Designing a nanobody against a Pseudomonas DUF2635 protein

The target is a Pseudomonas protein containing DUF2635, a domain of unknown function. The sequence used may be only one domain of the protein. Its binding site spans a stretch of strand, the loops on either side and nearby helical residues.

Target sequence: MTQQFIKPAREDLVVRRPENFKQLPAAGDTVTWSPFWQKRLDEGSIVKAEPVPKNAPQVKPQASLGSGKPASPEVTE

Starting nanobody: QVQLQESGGGLVQAGGSLRLSCAAAGRTSGIDGEGWFRQAPGKEREFVGTMLLFDGSTYYADSVKGRFIISRDNAKNTVYLQMNSLKPEDTAVYYCAAFDFVGPPDSDPGYWGQGTQVTVSS

In silico complex, binder last:
């Protein structure tokens, strides 16, 4: 089974799941890919997206501990 | 415009079976699925299951999986709900519906039948 993170194409668009008729959250959710979701994608009702990781270090460019970066160690090797 | 007419409700003993029918008339433009909801006294209306129009796929609420089966007779434009192994908890008014899975906020999902009472005695 294939999992895919998706969200409604617009914030004012309600997209409901076929398995329980509940709304897909505007921020998105992971679904099991099916012909139903392919049809929603083809018609432009949803988009494929990436979830925003809660603890991902992507908002900090580096650890602030002073660990040697390759730019420094070349000289001291 | 879609008009939905339900039949087949009634009183049944726990462990028994019933088959509900929903005959549809009219144009189904903009309709993605047909299916069933139910409402027990004092509770909100609950999704039971649906059949997708484009490929005939079926989906069921967890509470009815393995016991309820949705089928369709395309020649009669009729959807059926076969209810097996009925429990007292299945007692509710059952509604047939034709609906769209995509729409604006606060939109009614579509067209509804009149409701048919199913009562399961212990």
């Amino acid at each position: 089974m294939t999992q895919q993170f998706i969200k409604p194409a617009r914030e004012d668009l309600v997209v409901r799941r076929p398995e329980n008729f509940k709304q897909l959250p505007a921020a998105g959710d992971t679904v099991t890919w099916s012909p139903f979701w392919q049809k929603r994608l083809d018609e432009g009702s949803i988009v494929k997206a990436e979830p925003v990781p809660k603890n991902a270090p992507q908002v900090k460019p580096q650890a602030s501990l002073g660990s040697g970066k390759p730019a420094s160690p070349e000289v001291t090797e | 415009q879609v008009q939905l007419q339900e039949s087949g409700g009634g009183l049944v003993q726990a462990g028994g079976s019933l088959r509900l029918s929903c005959a549809a008339a009219g144009r189904t433009s903009g309709i993605d699925g047909e299916g069933w909801f139910r409402q027990a006294p004092g509770k909100e209306r609950e999704f039971v299951g649906t059949m997708l129009l484009f490929d005939g796929s079926t989906y069921y609420a967890d509470s009815v999986k393995g016991r309820f089966i949705i089928s369709r007779d395309n020649a009669k434009n009729t959807v059926y709900l076969q209810m097996n192994s009925l429990k007292p908890e299945d007692t509710a008014v059952y509604y047939c519906a034709a609906f769209d899975f995509v729409g604006p906020p606060d939109s009614d999902p579509g067209y509804w039948g009149q409701g048919t009472q199913v009562t399961v005695s212990s």

Residues are numbered sequentially along each chain, without an antibody numbering scheme. All structures and effects on binding were computed, and no nanobody was made or assayed.

In the starting model, the binder's CDR3 loop ran along target Val14 to Arg16. Its CDR2 loop faced target Pro18 and the helix bearing Phe36, and its framework residues Phe37 and Phe47 met target Phe21. Each trial altered the baseline, meaning the best design up to that point.

Trial 1. Phe101Leu/Val102Leu/Gly103Leu altered the middle of CDR3. Phe101 had lain among target Arg16, Arg17, Pro18, Phe21 and Phe36, and Val102 against target Leu13, Val15 and Ser45. The backbones of Phe101 and Gly103 had hydrogen-bonded to those of target Arg16 and Val14, respectively. Predicted affinity was much lower, and the baseline stood. No reliable binding arrangement emerged, so the three changes could not be judged separately.

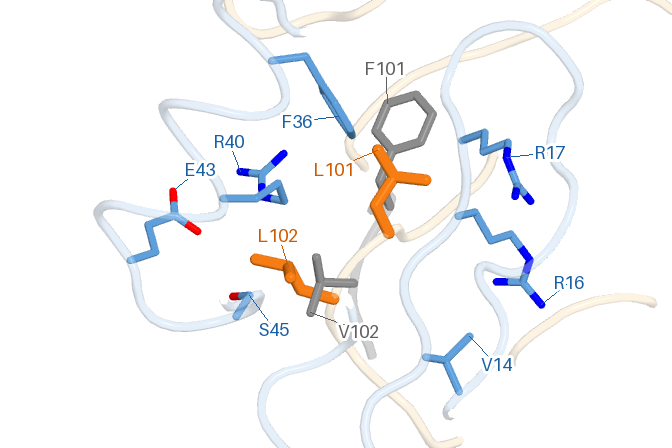
Phe101Leu and Val102Leu near target Val14, Arg16 and Phe36, with old side chains in gray, new ones in orange and target residues in blue. Throughout, dashed lines are the polar contacts of just the one model drawn; the text follows the consensus of the predictions, so the two can differ.

Trial 2. Asp32Met/Tyr59Leu/Pro104Ile touched all three CDRs. Asp32 had formed a salt bridge with target Arg40, Tyr59 had rested on target Pro18 and Glu19, and Pro104 had grazed target Asp12 and Val14. A large predicted loss left the baseline in place. The variant could not be positioned with confidence. Removing a charge pair and a broad ring together may have been too costly.

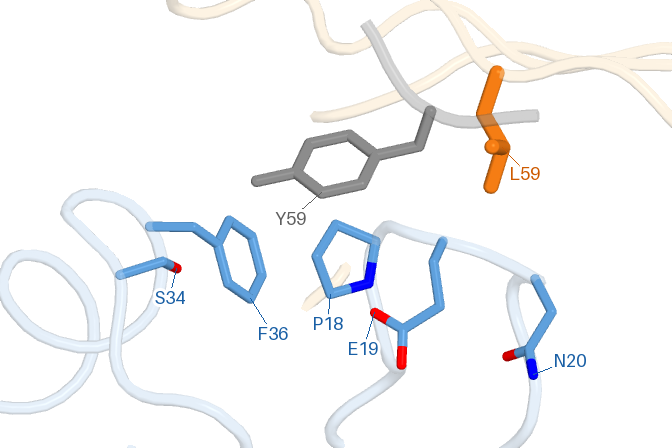
Tyr59Leu beside target Pro18, Glu19 and Asn20.

Trial 3. Phe101Leu/Gly103Leu/Pro105Ile replaced the CDR3 ring, the glycine bonded to target Val14 and a proline lying against target Asp12. Predicted affinity was lower, and the variant was dropped. The backbone bonds survived, and Ile105 added one to target Asp12. However, Leu101 lost side-chain contact with target Arg16 and Arg17, and binder Phe47 and Pro109 parted from target Phe21. Looser packing may have outweighed the new bond.

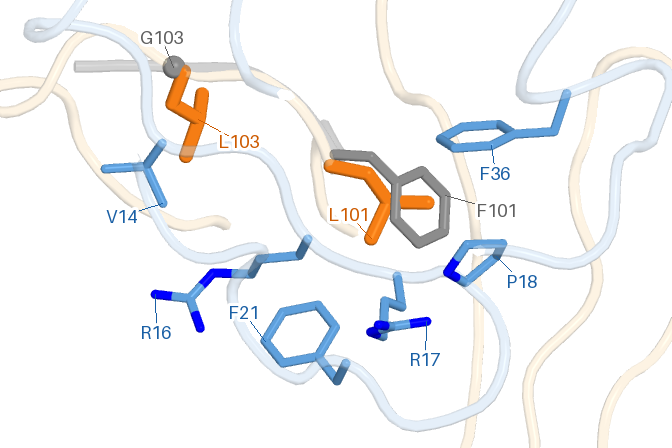
Phe101Leu and Gly103Leu with target Val14, Arg16, Phe21 and Phe36.

Trial 4. Asp32His/Tyr59Ile exchanged the CDR1 partner of target Arg40 and the CDR2 ring over target Pro18 and Glu19. The predicted loss was large, so the baseline remained. No dependable model of the complex resulted. Trial 2 had also altered both positions, suggesting that at least one mattered without showing which.

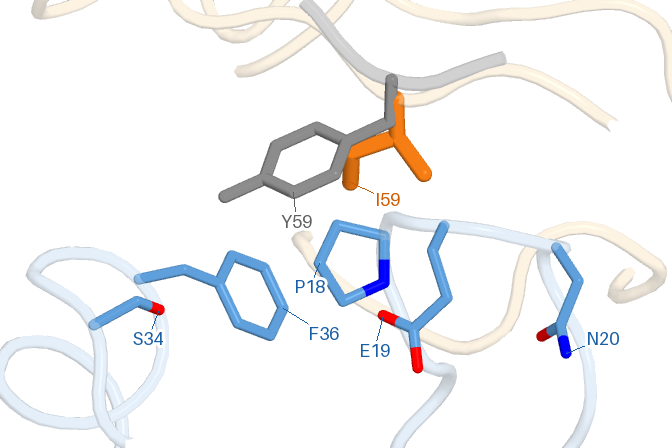
Tyr59Ile, laid onto the earlier design's pose, near target Pro18 and Glu19.

Trial 5. Phe99Tyr/Pro105Arg changed CDR3 residues that had touched target Phe21 and Asp12, respectively. Predicted affinity was higher, and this variant became the baseline. Tyr99 stayed against target Phe21. Arg105 hydrogen-bonded to the backbone of target Glu11, made a backbone bond with Asp12 and leaned on Val14. Unlike proline, arginine has a backbone NH to donate, and its charge suits this acidic loop. That was a plausible source of the gain, although neither change was tried alone.

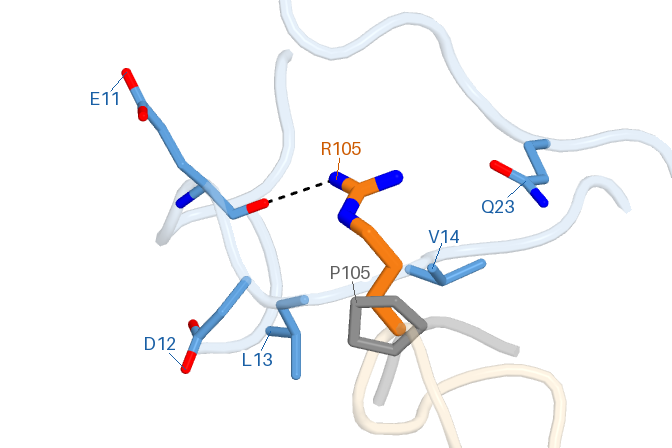
Pro105Arg beside target Glu11, Asp12 and Val14.

Trial 6. Asp32Tyr/Tyr99Leu/Pro104His replaced the salt-bridge partner of target Arg40, a ring on target Phe21 and the proline skimming target Asp12 and Val14. The outcome was a predicted loss, and none of the changes was kept. Tyr32 hydrogen-bonded to target Arg40 and Glu43, His104 did so to Asp12, and Leu99 still met Phe21, but binder Arg105 left target Val14. The added bonds may not have repaid the cost of taking polar groups out of water.

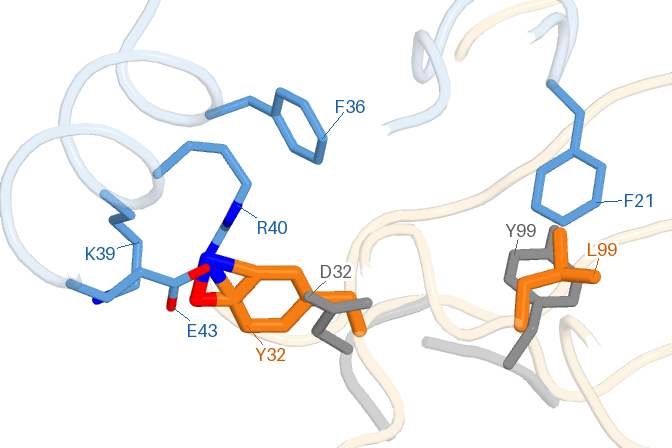
Asp32Tyr and Tyr99Leu with target Phe21, Arg40 and Glu43.

Trial 7. Asp100Asn/Gly103Thr/Pro104Leu lay wholly within CDR3. Asp100 had made no persistent contact, Gly103 had bonded to the backbone of target Val14, and Pro104 had only brushed the target. A predicted gain made this the new baseline. Thr103 kept the backbone bond, Asn100 lightly touched target Phe21, and Leu104 grazed target Arg10, Asp12 and Leu13. The salt bridge between binder Asp32 and target Arg40 disappeared. These contacts did not explain the gain, though threonine's preference for strand conformations may have helped.

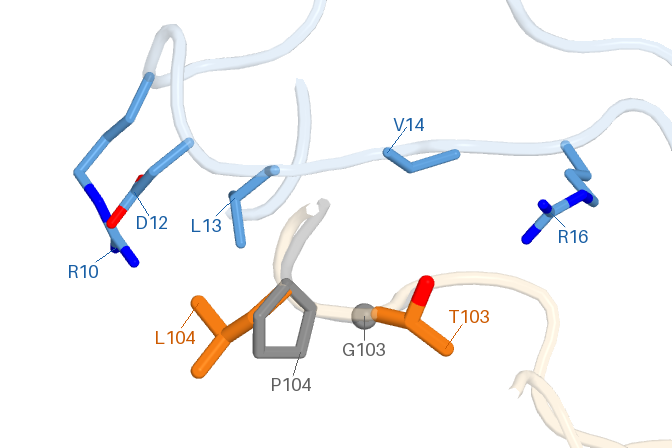
Gly103Thr and Pro104Leu along target Arg10, Asp12, Leu13 and Val14.

Trial 8. Phe101Met put a flexible chain in place of the CDR3 ring seated among target Arg16, Arg17, Pro18, Phe21 and Phe36. Predicted affinity was lower, and Phe101 was retained. Methionine kept the backbone bond and reached Pro18 and both target phenylalanines, but its side chain missed the arginines. This single change suggested that a greasy side chain was not enough, and that the flat ring fitted the pocket better.

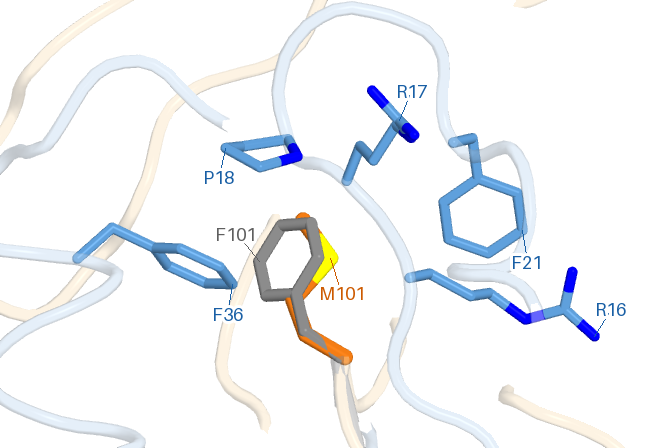
Phe101Met among target Arg16, Arg17, Pro18, Phe21 and Phe36.

Trial 9. Phe101Val placed a short, branched side chain in the same pocket. It brought a predicted loss and was set aside. Val101 held the backbone bond to target Arg16, but its side chain met only target Phe36 and Arg40. Valine was probably too small to span the space between target Phe21 and Phe36.

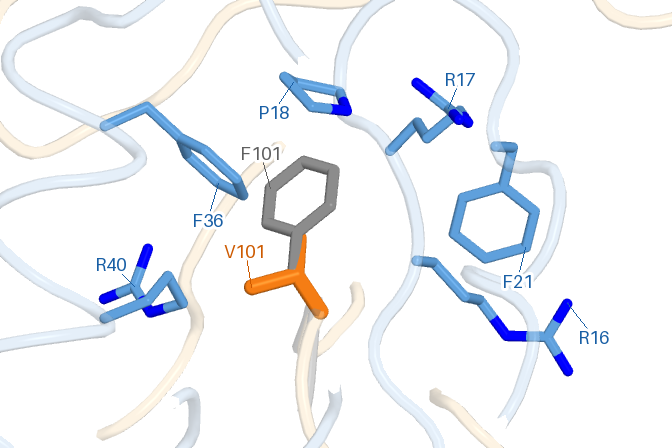
Phe101Val with target Arg16, Phe21, Phe36 and Arg40.

Trial 10. Leu52Phe/Phe101Ile changed a CDR2 residue and the CDR3 ring, both of which had touched target Phe36. Predicted affinity was far lower, and the baseline held. Phe52 gained target Pro18, while Ile101 lost Arg17 and Pro18 and picked up Arg40. Binder Phe54 also slipped off target Pro35. Moving the bulk from one loop to the other apparently did not reproduce the original fit.

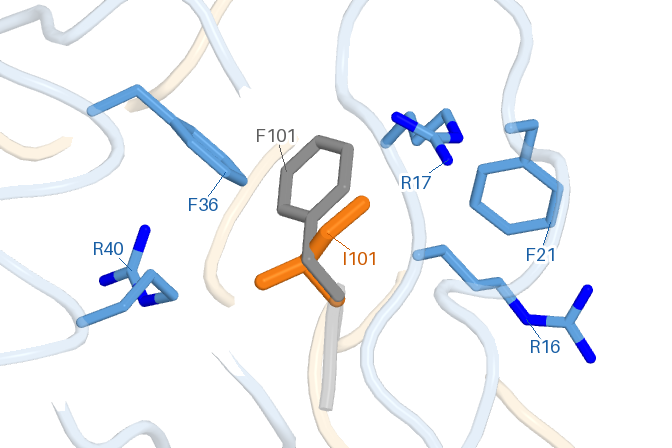
Phe101Ile near target Arg16, Phe21, Phe36 and Arg40, with the old binder laid onto the new pose.

Trial 11. Phe54Tyr/Thr103Pro altered the CDR2 ring lying on target Pro35, Phe36 and Lys39, and the CDR3 residue bonded to target Val14. A large predicted loss ruled the pair out. Tyr54 kept only Lys39. Pro103 touched target Val14 and Arg16 but, lacking a backbone NH, made no hydrogen bond. Binder Arg105 lost its bonds to target Glu11 and Asp12 as well, suggesting that the disruption spread along the loop.

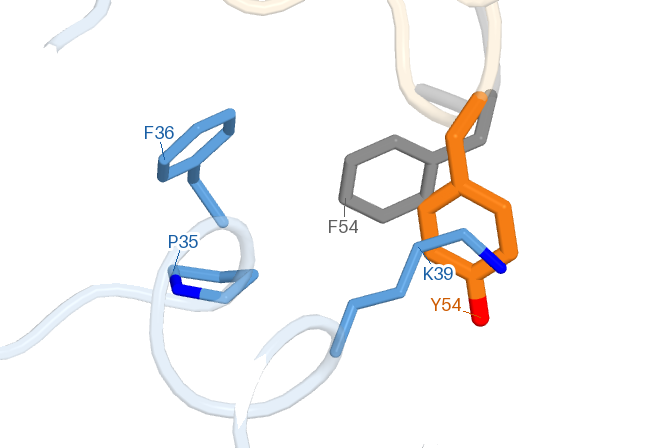
Phe54Tyr beside target Pro35, Phe36 and Lys39.

Trial 12. Tyr59His/Phe101His/Leu104Phe replaced the ring on target Pro18 and Glu19, the pocket ring, and a leucine skimming target Arg10, Asp12 and Leu13. Predicted affinity was much lower, leaving the baseline as it was. His59 kept its partners and Phe104 settled against target Asp12 and Leu13, but His101 no longer reached target Arg17 or Pro18. A smaller, more polar ring may have suited the pocket poorly.

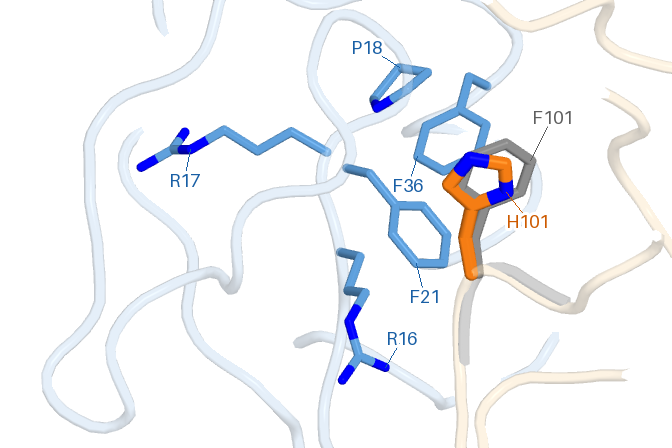
Phe101His among target Arg16, Arg17, Pro18, Phe21 and Phe36.

Trial 13. Asp55Glu/Phe101Asp/Arg105Phe changed a CDR2 residue at the edge of target Pro35, the pocket ring, and the arginine bonded to target Glu11 and Asp12. The predicted loss was large, and the variant was discarded. Its placement on the target was uncertain. Burying a carboxylate between aromatic rings and removing a positive charge from beside an acidic loop could each have contributed.

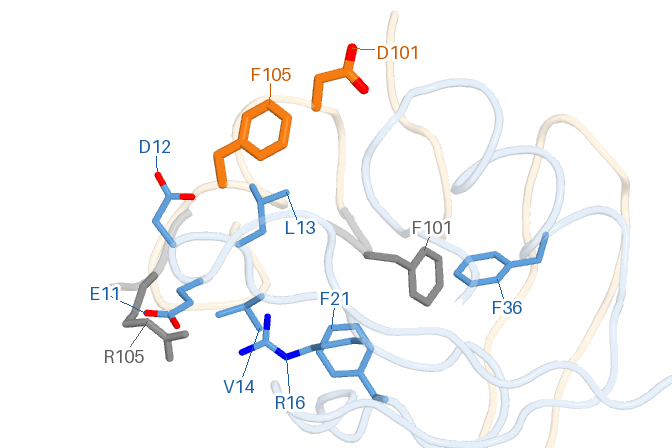
Phe101Asp and Arg105Phe, laid onto the earlier design's pose, near target Glu11, Asp12, Arg16 and Phe36.

Trial 14. Thr50Trp/Phe54Tyr enlarged two CDR2 residues. Thr50 had touched target Pro18, and Phe54 had covered target Pro35, Phe36 and Lys39. The baseline stayed, as predicted affinity was far lower. Trp50 found no lasting partner, and Tyr54 again held only Lys39. The repeated pattern suggested that a hydroxyl fitted poorly against the helix, although Phe54Tyr was never tried alone.

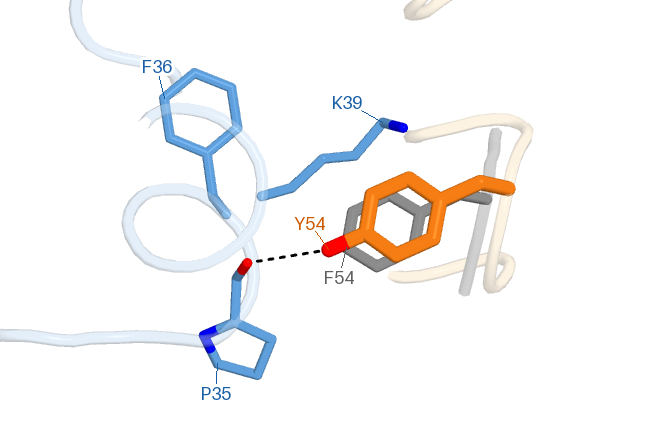
Phe54Tyr against target Pro35, Phe36 and Lys39.

Trial 15. Tyr59His/Tyr99Arg replaced the CDR2 tyrosine on target Pro18 and Glu19 and the CDR3 tyrosine on target Phe21. This gave a predicted loss and was not carried forward. His59 lost Glu19. Arg99 still touched Phe21 but brought its positive charge close to target Arg16. Repulsion, reduced coverage by histidine, or both may have been responsible.

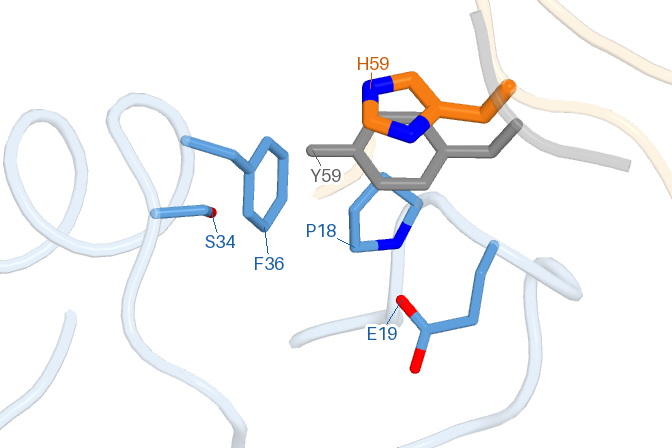
Tyr59His near target Pro18 and Glu19.

Trial 16. Thr50Leu/Pro109Tyr changed the CDR2 residue against target Pro18 and a CDR3 proline against target Arg16 and Phe21. Predicted affinity was much lower, and the baseline was unchanged. Leu50 kept Pro18, while Tyr109 kept Phe21 but lost Arg16. So small a shift in contacts hardly explained the loss. The proline may have helped to shape CDR3, or position 50 may have had little spare room.

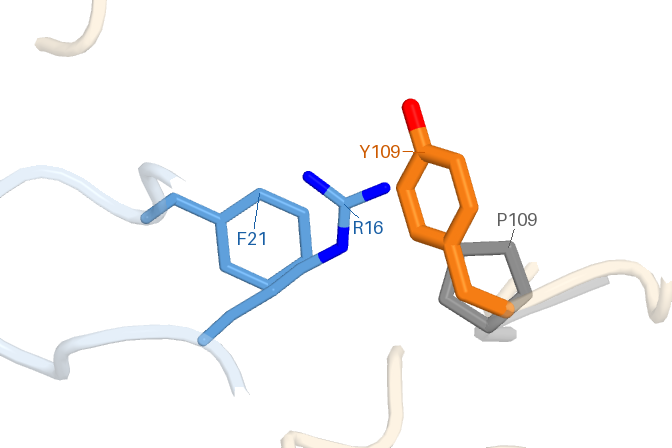
Pro109Tyr with target Arg16 and Phe21.

Trial 17. Tyr99Val shortened the CDR3 side chain resting on target Phe21. Predicted affinity was essentially unchanged, and the baseline kept its tyrosine. Val99 still touched Phe21, and the salt bridge from binder Asp32 to target Arg40 returned. Position 99 therefore seemed not to require a ring, unless the restored bridge masked a cost.

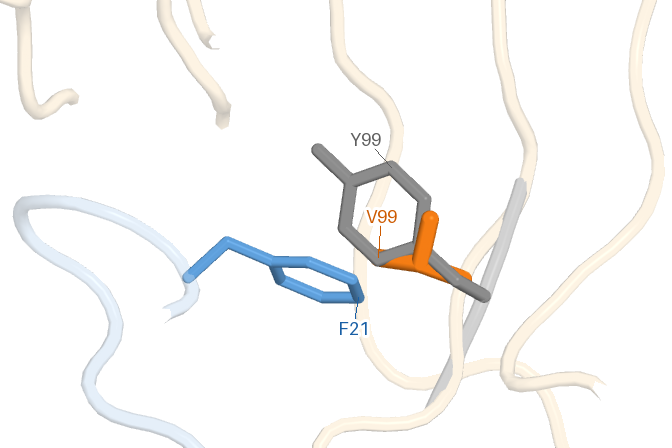
Tyr99Val beside target Phe21, with the old binder laid onto the new pose.

Trial 18. Tyr99Arg/Phe101Tyr/Arg105Tyr altered the CDR3 residues facing target Phe21, the pocket and the acidic loop, respectively. A large predicted loss followed, and the baseline stood. Arg99 and Tyr101 kept their predecessors' contacts, and binder Asp32 again paired with target Arg40. Tyr105 kept the backbone bond to target Asp12 but lost Glu11 and Val14. Losing Arg105 probably contributed, though the new charge at 99 or the hydroxyl at 101 could also have been costly.

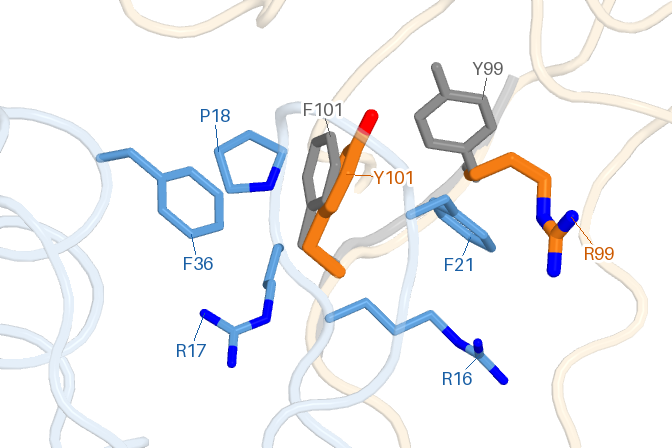
Phe101Tyr and Tyr99Arg among target Arg16, Pro18, Phe21 and Phe36.

Trial 19. Ser107Gly removed a CDR3 side chain that had no consistent contact with the target. Predicted affinity was higher, and the variant became the baseline. Gly107 made no steady contact either, and binder Phe101 lost touch with target Arg17, so the interface offered no explanation. Glycine may have allowed a backbone turn that was strained with serine.

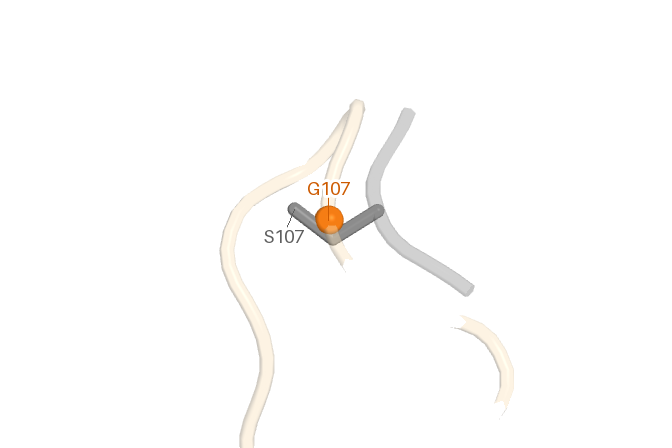
Ser107Gly, with no target residue close enough to be drawn.

The best design overall came from trial 19 and carried Phe99Tyr/Asp100Asn/Gly103Thr/Pro104Leu/Pro105Arg/Ser107Gly, all in CDR3. Its predicted affinity was far higher than that of the starting nanobody, and its interface was modelled with moderate confidence.

Final nanobody: QVQLQESGGGLVQAGGSLRLSCAAAGRTSGIDGEGWFRQAPGKEREFVGTMLLFDGSTYYADSVKGRFIISRDNAKNTVYLQMNSLKPEDTAVYYCAAYNFVTLRDGDPGYWGQGTQVTVSS

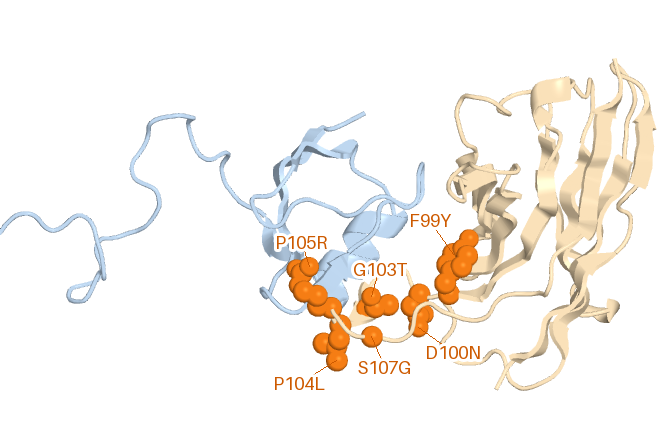
The whole final complex, with the target in pale blue, the binder in pale orange and side chains that differ from the start as orange spheres.

For this target, the predictions favor a CDR3 that pairs with the target backbone, with binder positions 101, 103 and 105 bonding to target Arg16, Val14 and Asp12. Phenylalanine is preferred at 101, between target Phe21 and Phe36, where methionine and valine each gave a predicted loss. The best design combines it with valine at 102 against target Leu13 and Val15, threonine at 103, arginine at 105 beside the acidic loop, and glycine at 107 away from the interface. Position 99 accepts tyrosine or valine.

Around this core, the predictions favor keeping binder Phe37 and Phe47 on target Phe21, Leu52 and Phe54 on the target helix, and Tyr59 over target Pro18 and Glu19. The salt bridge from binder Asp32 appears dispensable. On the weaker evidence of combined changes, they argue against proline at 103, tyrosine at 54 or 109, larger residues at 50, a positive charge at 99 near target Arg16, and aromatic replacements for Arg105.